Designing a minibinder for a cyanobacterial iron-sulfur cluster assembly accessory protein

How can a small helical protein grip a surface that mixes oily side chains, charged groups and exposed backbone? That is the problem at this site on the iron-sulfur cluster assembly accessory protein from Cyanobacterium, where strands, loops and a helix meet.

Target sequence: MINLTQSAIAEIIRLKKSNSLSQSFLRIRINQGGCADLLYHLGFDEQISEGDRTFNHHEEIAIVVDEQSYNYVQDLVIDYAEDLMGGSFQYQNPQAENHCNCGISFSLASN

Starting binder, 68 residues: SEYRAFLRELASDLREFYRRQGYEEIHAGNLARDFLRQNEREIRERVRGATREEREELRREMLERAAQ

Predicted structure:
Amino acid sequence: MINLTQSAIAEIIRLKKSNSLSQSFLRIRINQGGCADLLYHLGFDEQISEGDRTFNHHEEIAIVVDEQSYNYVQDLVIDYAEDLMGGSFQYQNPQAENHCNCGISFSLASN
Amino acid sequence: SEYRAFLRELASDLREFYRRQGYEEIHAGNLARDFLRQNEREIRERVRGATREEREELRREMLERAAQ
């Protein structure tokens, strides 16, 4: 199950309102790339494709993820934090061994 | 402090820069923070004791570097 913290919810809602995207879904996709092996792609999407998984944790935020990407993020927690250098989304992924310094790229645990 | 004020303003400029480049708006902040972290030592050293003119030049240099 994919979870959002209260801080992440607040920021996502702010972004949806700022961009007039009230009807959109939060699309999560995992691709190869980034400074590690895999990259989180988060965006707003208005369409759901066959095979997509959907999660409705909050009445204003529906999460959509394709089946392949879901295998990488089954228990993902998405947070948002601000510091001196600004705000950024933080990813807590039990399947990830490491995150790159950018925070949006990760590697899988190795055995 | 002058360092904190400089970082805050540069971070805001970088977020807007990455947004205008077509990156996912959700991650514009992540990219800006990553750029600042990569250049943190240089920025800290060059802001220390810098004049207003020198800070403006540094800001322009950082934004140009981000564009590459």

The binder meets the target mainly through its second helix, which holds every position changed below except loop residue 24. All structures and shifts in binding come from computation, not measurement. Each trial alters one binder residue and is compared with the working design, the best so far.

Trial 1. Does N30Y undermine what the working design already does well? Prediction: yes, severely. The binder's N30 touches target S88 and I104 and hydrogen-bonds to the backbone of F89 and C102. With tyrosine, no reliable binding arrangement emerges, perhaps because a bulky ring cannot stand in for that compact amide.

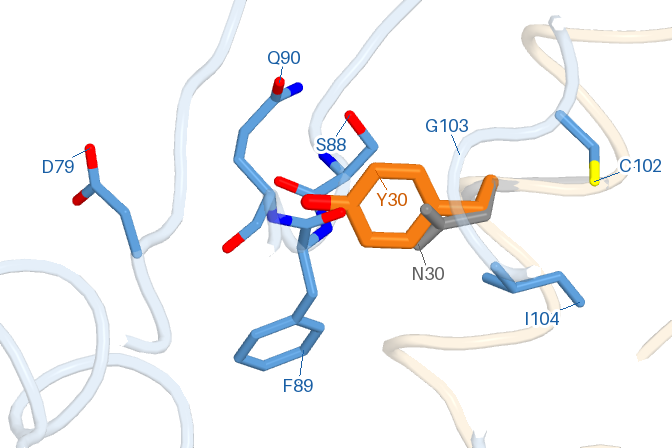
N30Y laid onto the earlier design's pose near target F89, C102 and I104, with the old side chain gray, the new one orange and target residues blue. These views use one predicted model apiece and draw its polar contacts as dashes; the text goes by what most predictions agree on, which may be fewer bonds.

Trial 2. Will D34Y let the binder engage the target more strongly? Prediction: no, about as strongly. The aspartate rests against target C102, and tyrosine reaches N101 as well. The extra contact brings no evident benefit, so D34 stays.

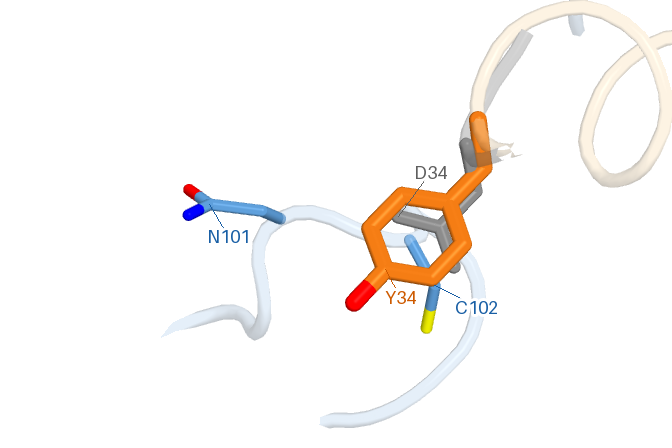
D34Y beside target N101 and C102.

Trial 3. What is the call on H27D: keep, cut or indifferent? Prediction: cut; binding worsens sharply. The binder's H27 lies against target Y40, L42, Y91 and I104 and hydrogen-bonds to Y91. Aspartate leaves the complex uncertain, possibly because a negative charge is costly among these largely nonpolar neighbors.

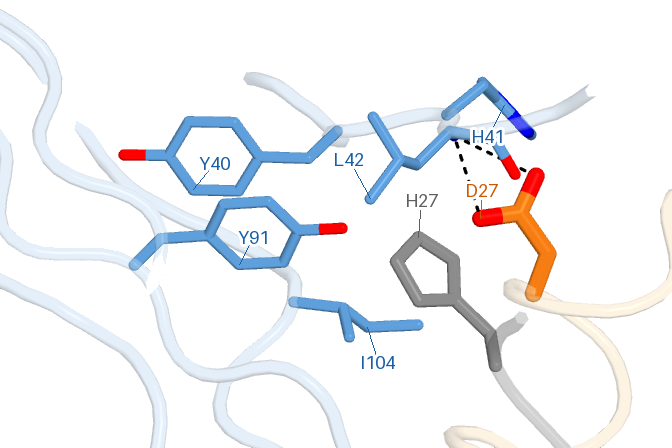
H27D near target Y40, L42, Y91 and I104.

Trial 4. Does H27M bring about stronger binding? Prediction: no, binding weakens greatly. Methionine is uncharged and flexible, but lacks the polar nitrogens that let histidine bond to target Y91. The model finds no dependable placement, which suggests that oily contact alone is insufficient here.

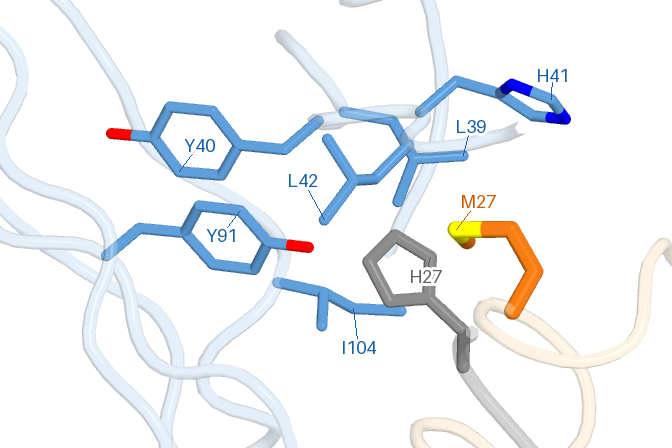
H27M near target Y40, L42 and Y91.

Trial 5. Does D34A undermine the working design? Prediction: no, it keeps pace. Alanine retains the contact with target C102 and adds I104. Nearby, the hydrogen bond to target Y91 passes from binder H27 to N30. The acid at 34 seems dispensable, but without a gain the change is set aside.

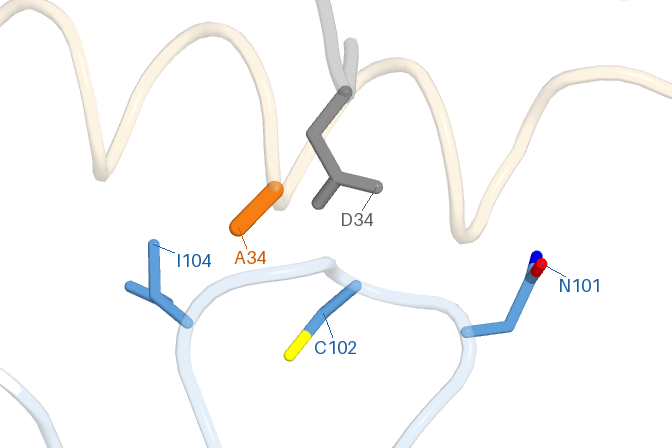
D34A beside target C102 and I104.

Trial 6. Will G29L help the binder hold the target more firmly? Prediction: no, far less firmly. The binder's G29 only grazes target G87, and with leucine the binder has no convincing position. The contacts do not reveal why, though this particular side chain may fit poorly.

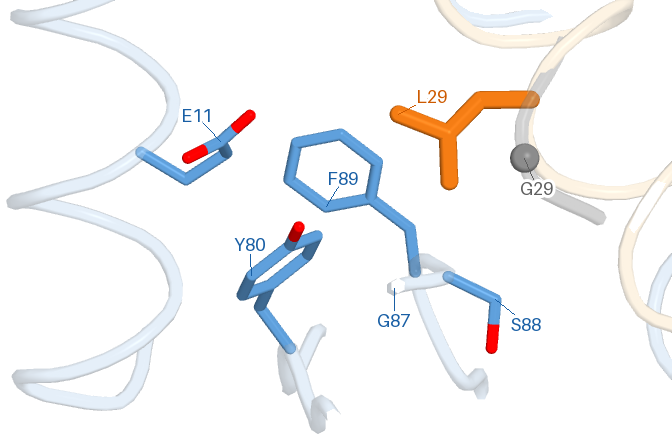
G29L near target G87, S88 and F89.

Trial 7. Is E40I one to keep, cut or shrug at? Prediction: shrug; binding is flat. The glutamate leans on target M85, which isoleucine merely brushes. Elsewhere, binder R33 gains contact with target S88, while binder R19 comes near the like-charged target R14. E40 remains.

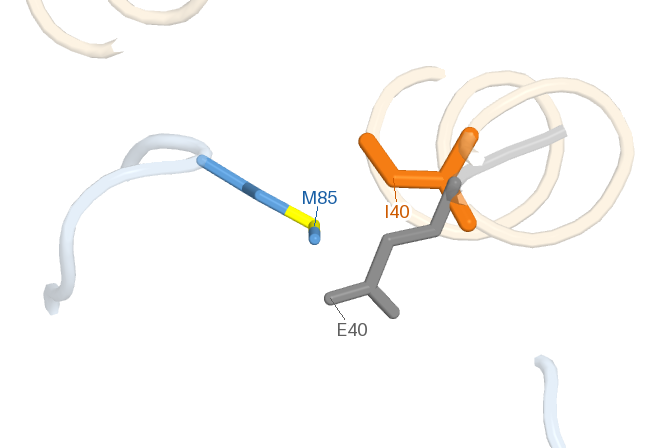
E40I beside target M85.

Trial 8. Does N30V yield stronger binding than the working design has? Prediction: no, it is much weaker. Valine is close to asparagine in size, yet its side chain cannot hydrogen-bond to the backbone of target F89 or C102. The complex becomes doubtful, hinting that polarity matters here beyond size.

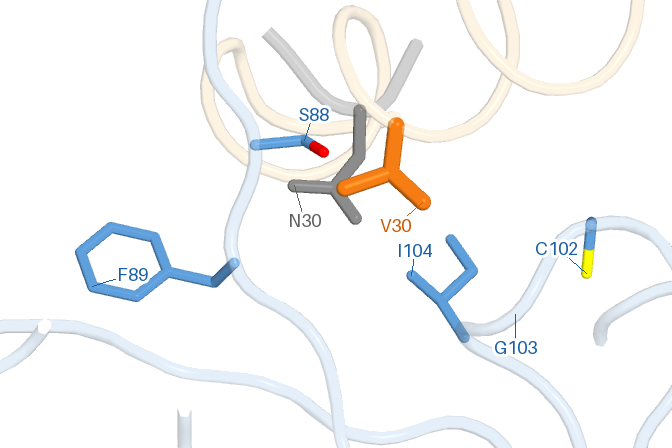
N30V near target F89, C102 and I104.

Trial 9. Does H27F erode the working design's strengths? Prediction: yes, badly. Phenylalanine preserves a flat ring but cannot make histidine's hydrogen bond to target Y91, and no trustworthy arrangement results. As with methionine, the missing polar group is a plausible cause.

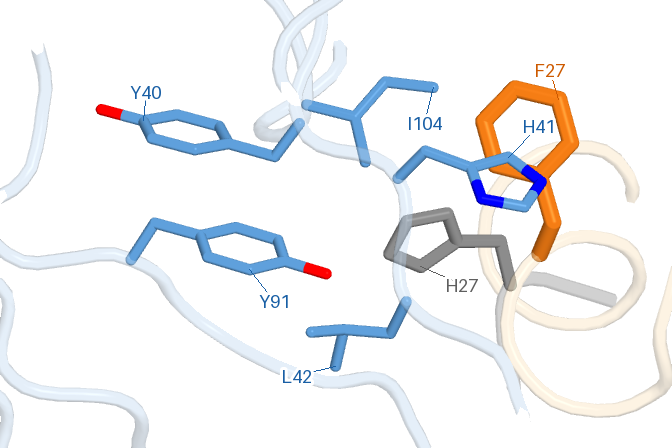
H27F near target Y40, L42 and Y91.

Trial 10. Will G29I let the binder engage more strongly? Prediction: yes, more strongly. Where glycine scarcely reaches target G87, isoleucine settles against both G87 and L15, although binder H27 loses its contacts with target Y40, L42 and Y91. Since leucine has the same atoms, isoleucine's branching nearer the backbone probably makes the difference. G29I joins the working design.

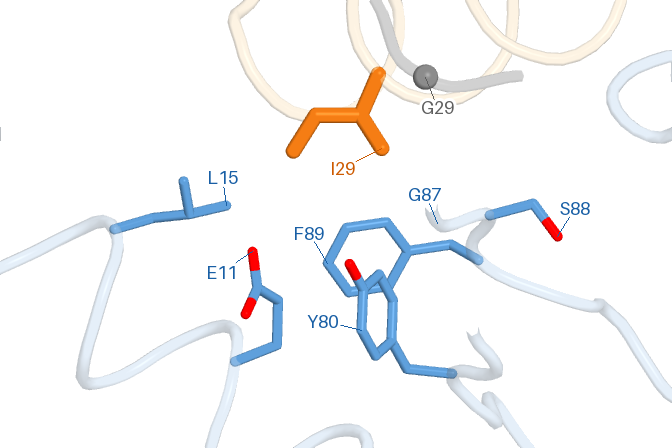
G29I near target L15 and G87.

Trial 11. Keep, cut or indifferent on I29Q? Prediction: cut; binding worsens. Glutamine trades isoleucine's contacts with target L15 and G87 for a hydrogen bond to Y80. Binder H27 and N30 also recover hydrogen bonds to the target, but these apparently cannot repay the lost nonpolar fit.

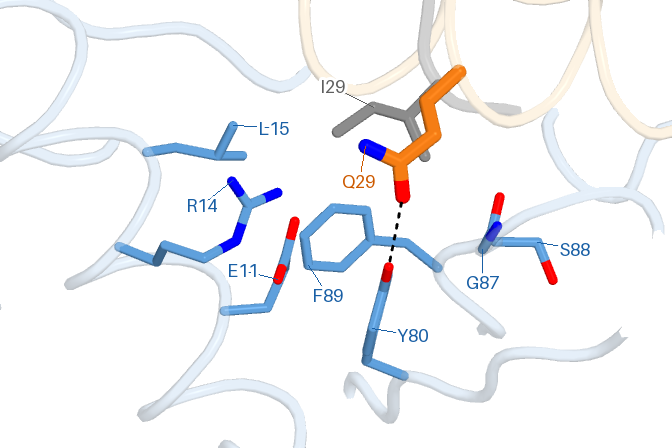
I29Q near target L15, Y80 and G87.

Trial 12. Does E24Q bring about tighter binding? Prediction: no, binding falls steeply. In the working design, the binder's loop residue E24 lies against target H41 and G43. Glutamine has nearly the same shape, yet the model cannot place the binder with confidence. The lost charge may matter, though these contacts do not establish that.

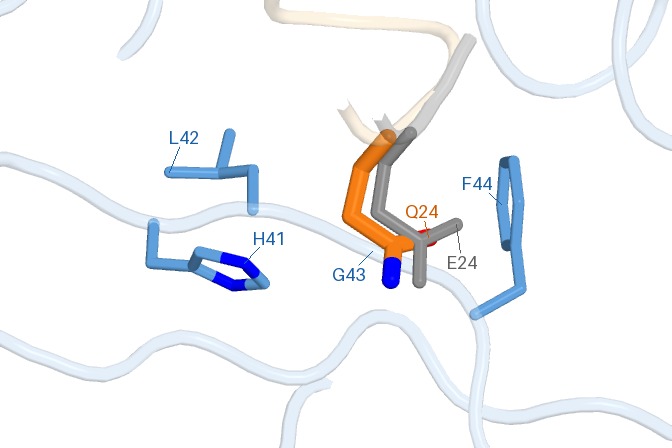
E24Q near target H41 and G43.

Trial 13. Does R33H undermine what already works? Prediction: no, it builds on it. Arginine forms a salt bridge with target D83 and touches M85, G87 and S88. Histidine hydrogen-bonds to D83, keeps those neighbors and adds G86, while binder I29 gains target F89. The compact ring seems to suit this glycine-rich turn, and R33H is carried forward.

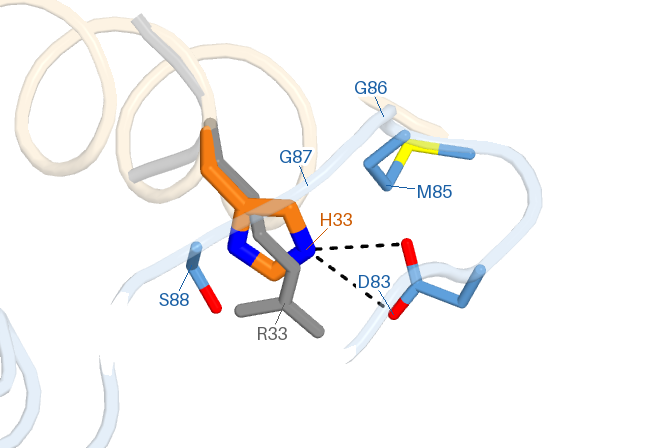
R33H beside target D83, M85, G86, G87 and S88.

Trial 14. Will H27N give the binder a firmer hold? Prediction: yes, a firmer one. By now binder H27 touches only target L39. Asparagine instead hydrogen-bonds to the backbone of Y40 and contacts I104, and binder N30 gains a bond to the backbone of target G103. A small, neutral hydrogen-bonding group appears to fit, though aspartate, methionine and phenylalanine were tried in an earlier design. H27N is adopted.

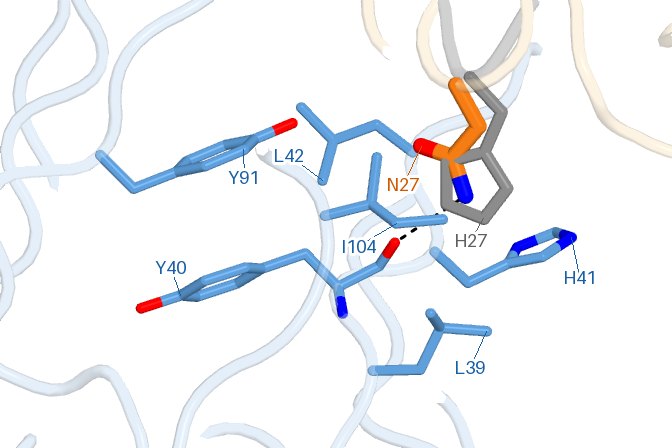
H27N near target L39, Y40 and I104.

Trial 15. What is the verdict on E24Y? Prediction: cut; binding worsens. Glutamate and tyrosine both lie along target H41, L42 and G43, so the contacts do not explain the drop. Both replacements at 24 remove a negative charge, which may be what this spot prefers.

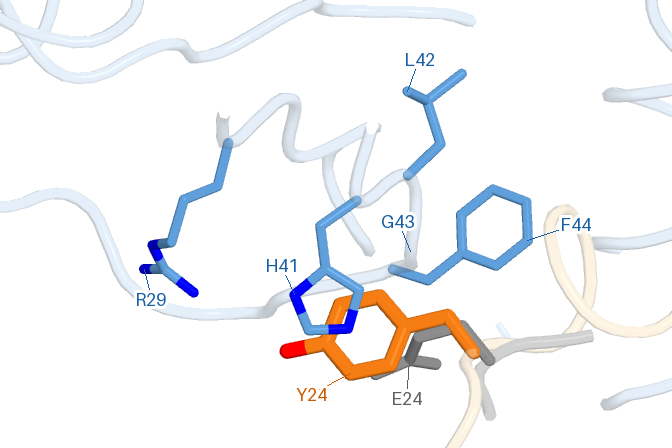
E24Y along target H41, L42 and G43.

Trial 16. Does I29G lead to stronger binding? Prediction: no, it weakens markedly. Restoring glycine gives up contact with target L15 and F89 for a faint touch on G87. Binder I26 picks up target L15, but evidently cannot substitute for a well-fitted side chain at 29.

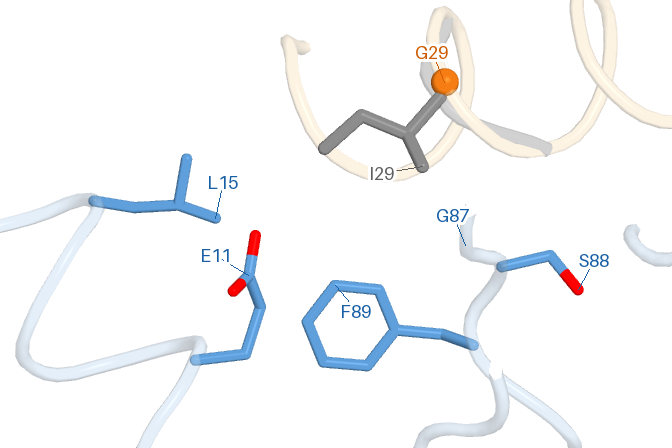
I29G near target L15, G87 and F89.

Trial 17. Does E25I set the working design back? Prediction: no, it holds level. Glutamate contacts target L15 and hydrogen-bonds to N19, whereas isoleucine keeps L15 and exchanges the bond for contact with F44. The trade looks even, and E25 stays.

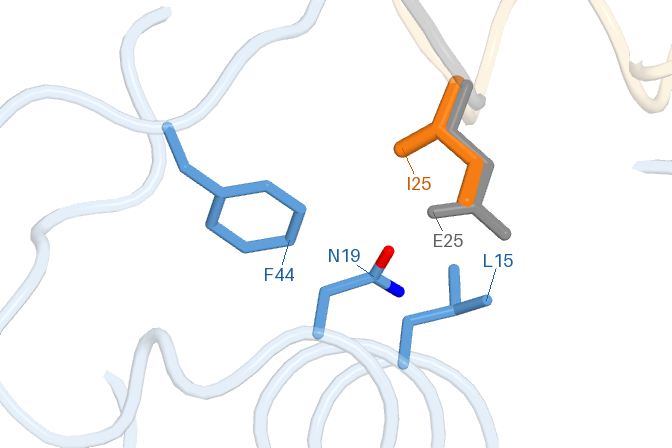
E25I near target L15, N19 and F44.

Trial 18. Will N30R let the binder engage the target more strongly? Prediction: no, less strongly. Asparagine now hydrogen-bonds to the backbone of both target F89 and G103. Arginine keeps only the F89 bond and loses contact with S88, and new target contacts from binder Y23, E24 and N27 do not make up the deficit. The short amide seems better matched to bridging the two segments.

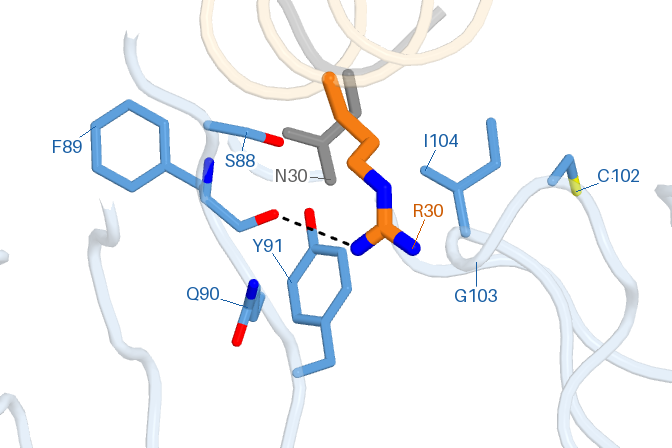
N30R near target S88, F89 and G103.

The best design overall carries H27N/G29I/R33H. It is predicted to bind far better than the start, with a confidently modelled interface.

Final binder: SEYRAFLRELASDLREFYRRQGYEEINAINLAHDFLRQNEREIRERVRGATREEREELRREMLERAAQ

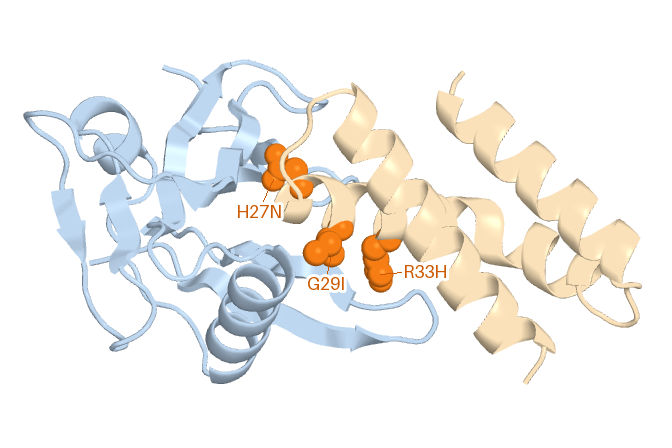
The whole final complex, with the target pale blue, the binder pale orange and the side chains that differ from the start as orange spheres.

What, then, does this target want? The predictions favor a nonpolar patch flanked by compact polar side chains. Isoleucine at binder position 29 covers target L15 and F89, beside binder I26, which was never varied and contacts target L42, F44 and F89. Asparagines at binder positions 27 and 30 bond to the target backbone, the first at Y40 and the second at F89 and G103. Histidine at 33 fits the turn around target D83, and glutamate is preferred at 24. Binder positions 25, 34 and 40 tolerate the changes tried, without gain.

The predictions argue against replacing the acid at 24, against aspartate, methionine or phenylalanine at 27, against leucine, glutamine or glycine at 29, and against bulky or nonpolar side chains at 30. At the center of this site, they favor matching both shape and polarity over simply adding contact.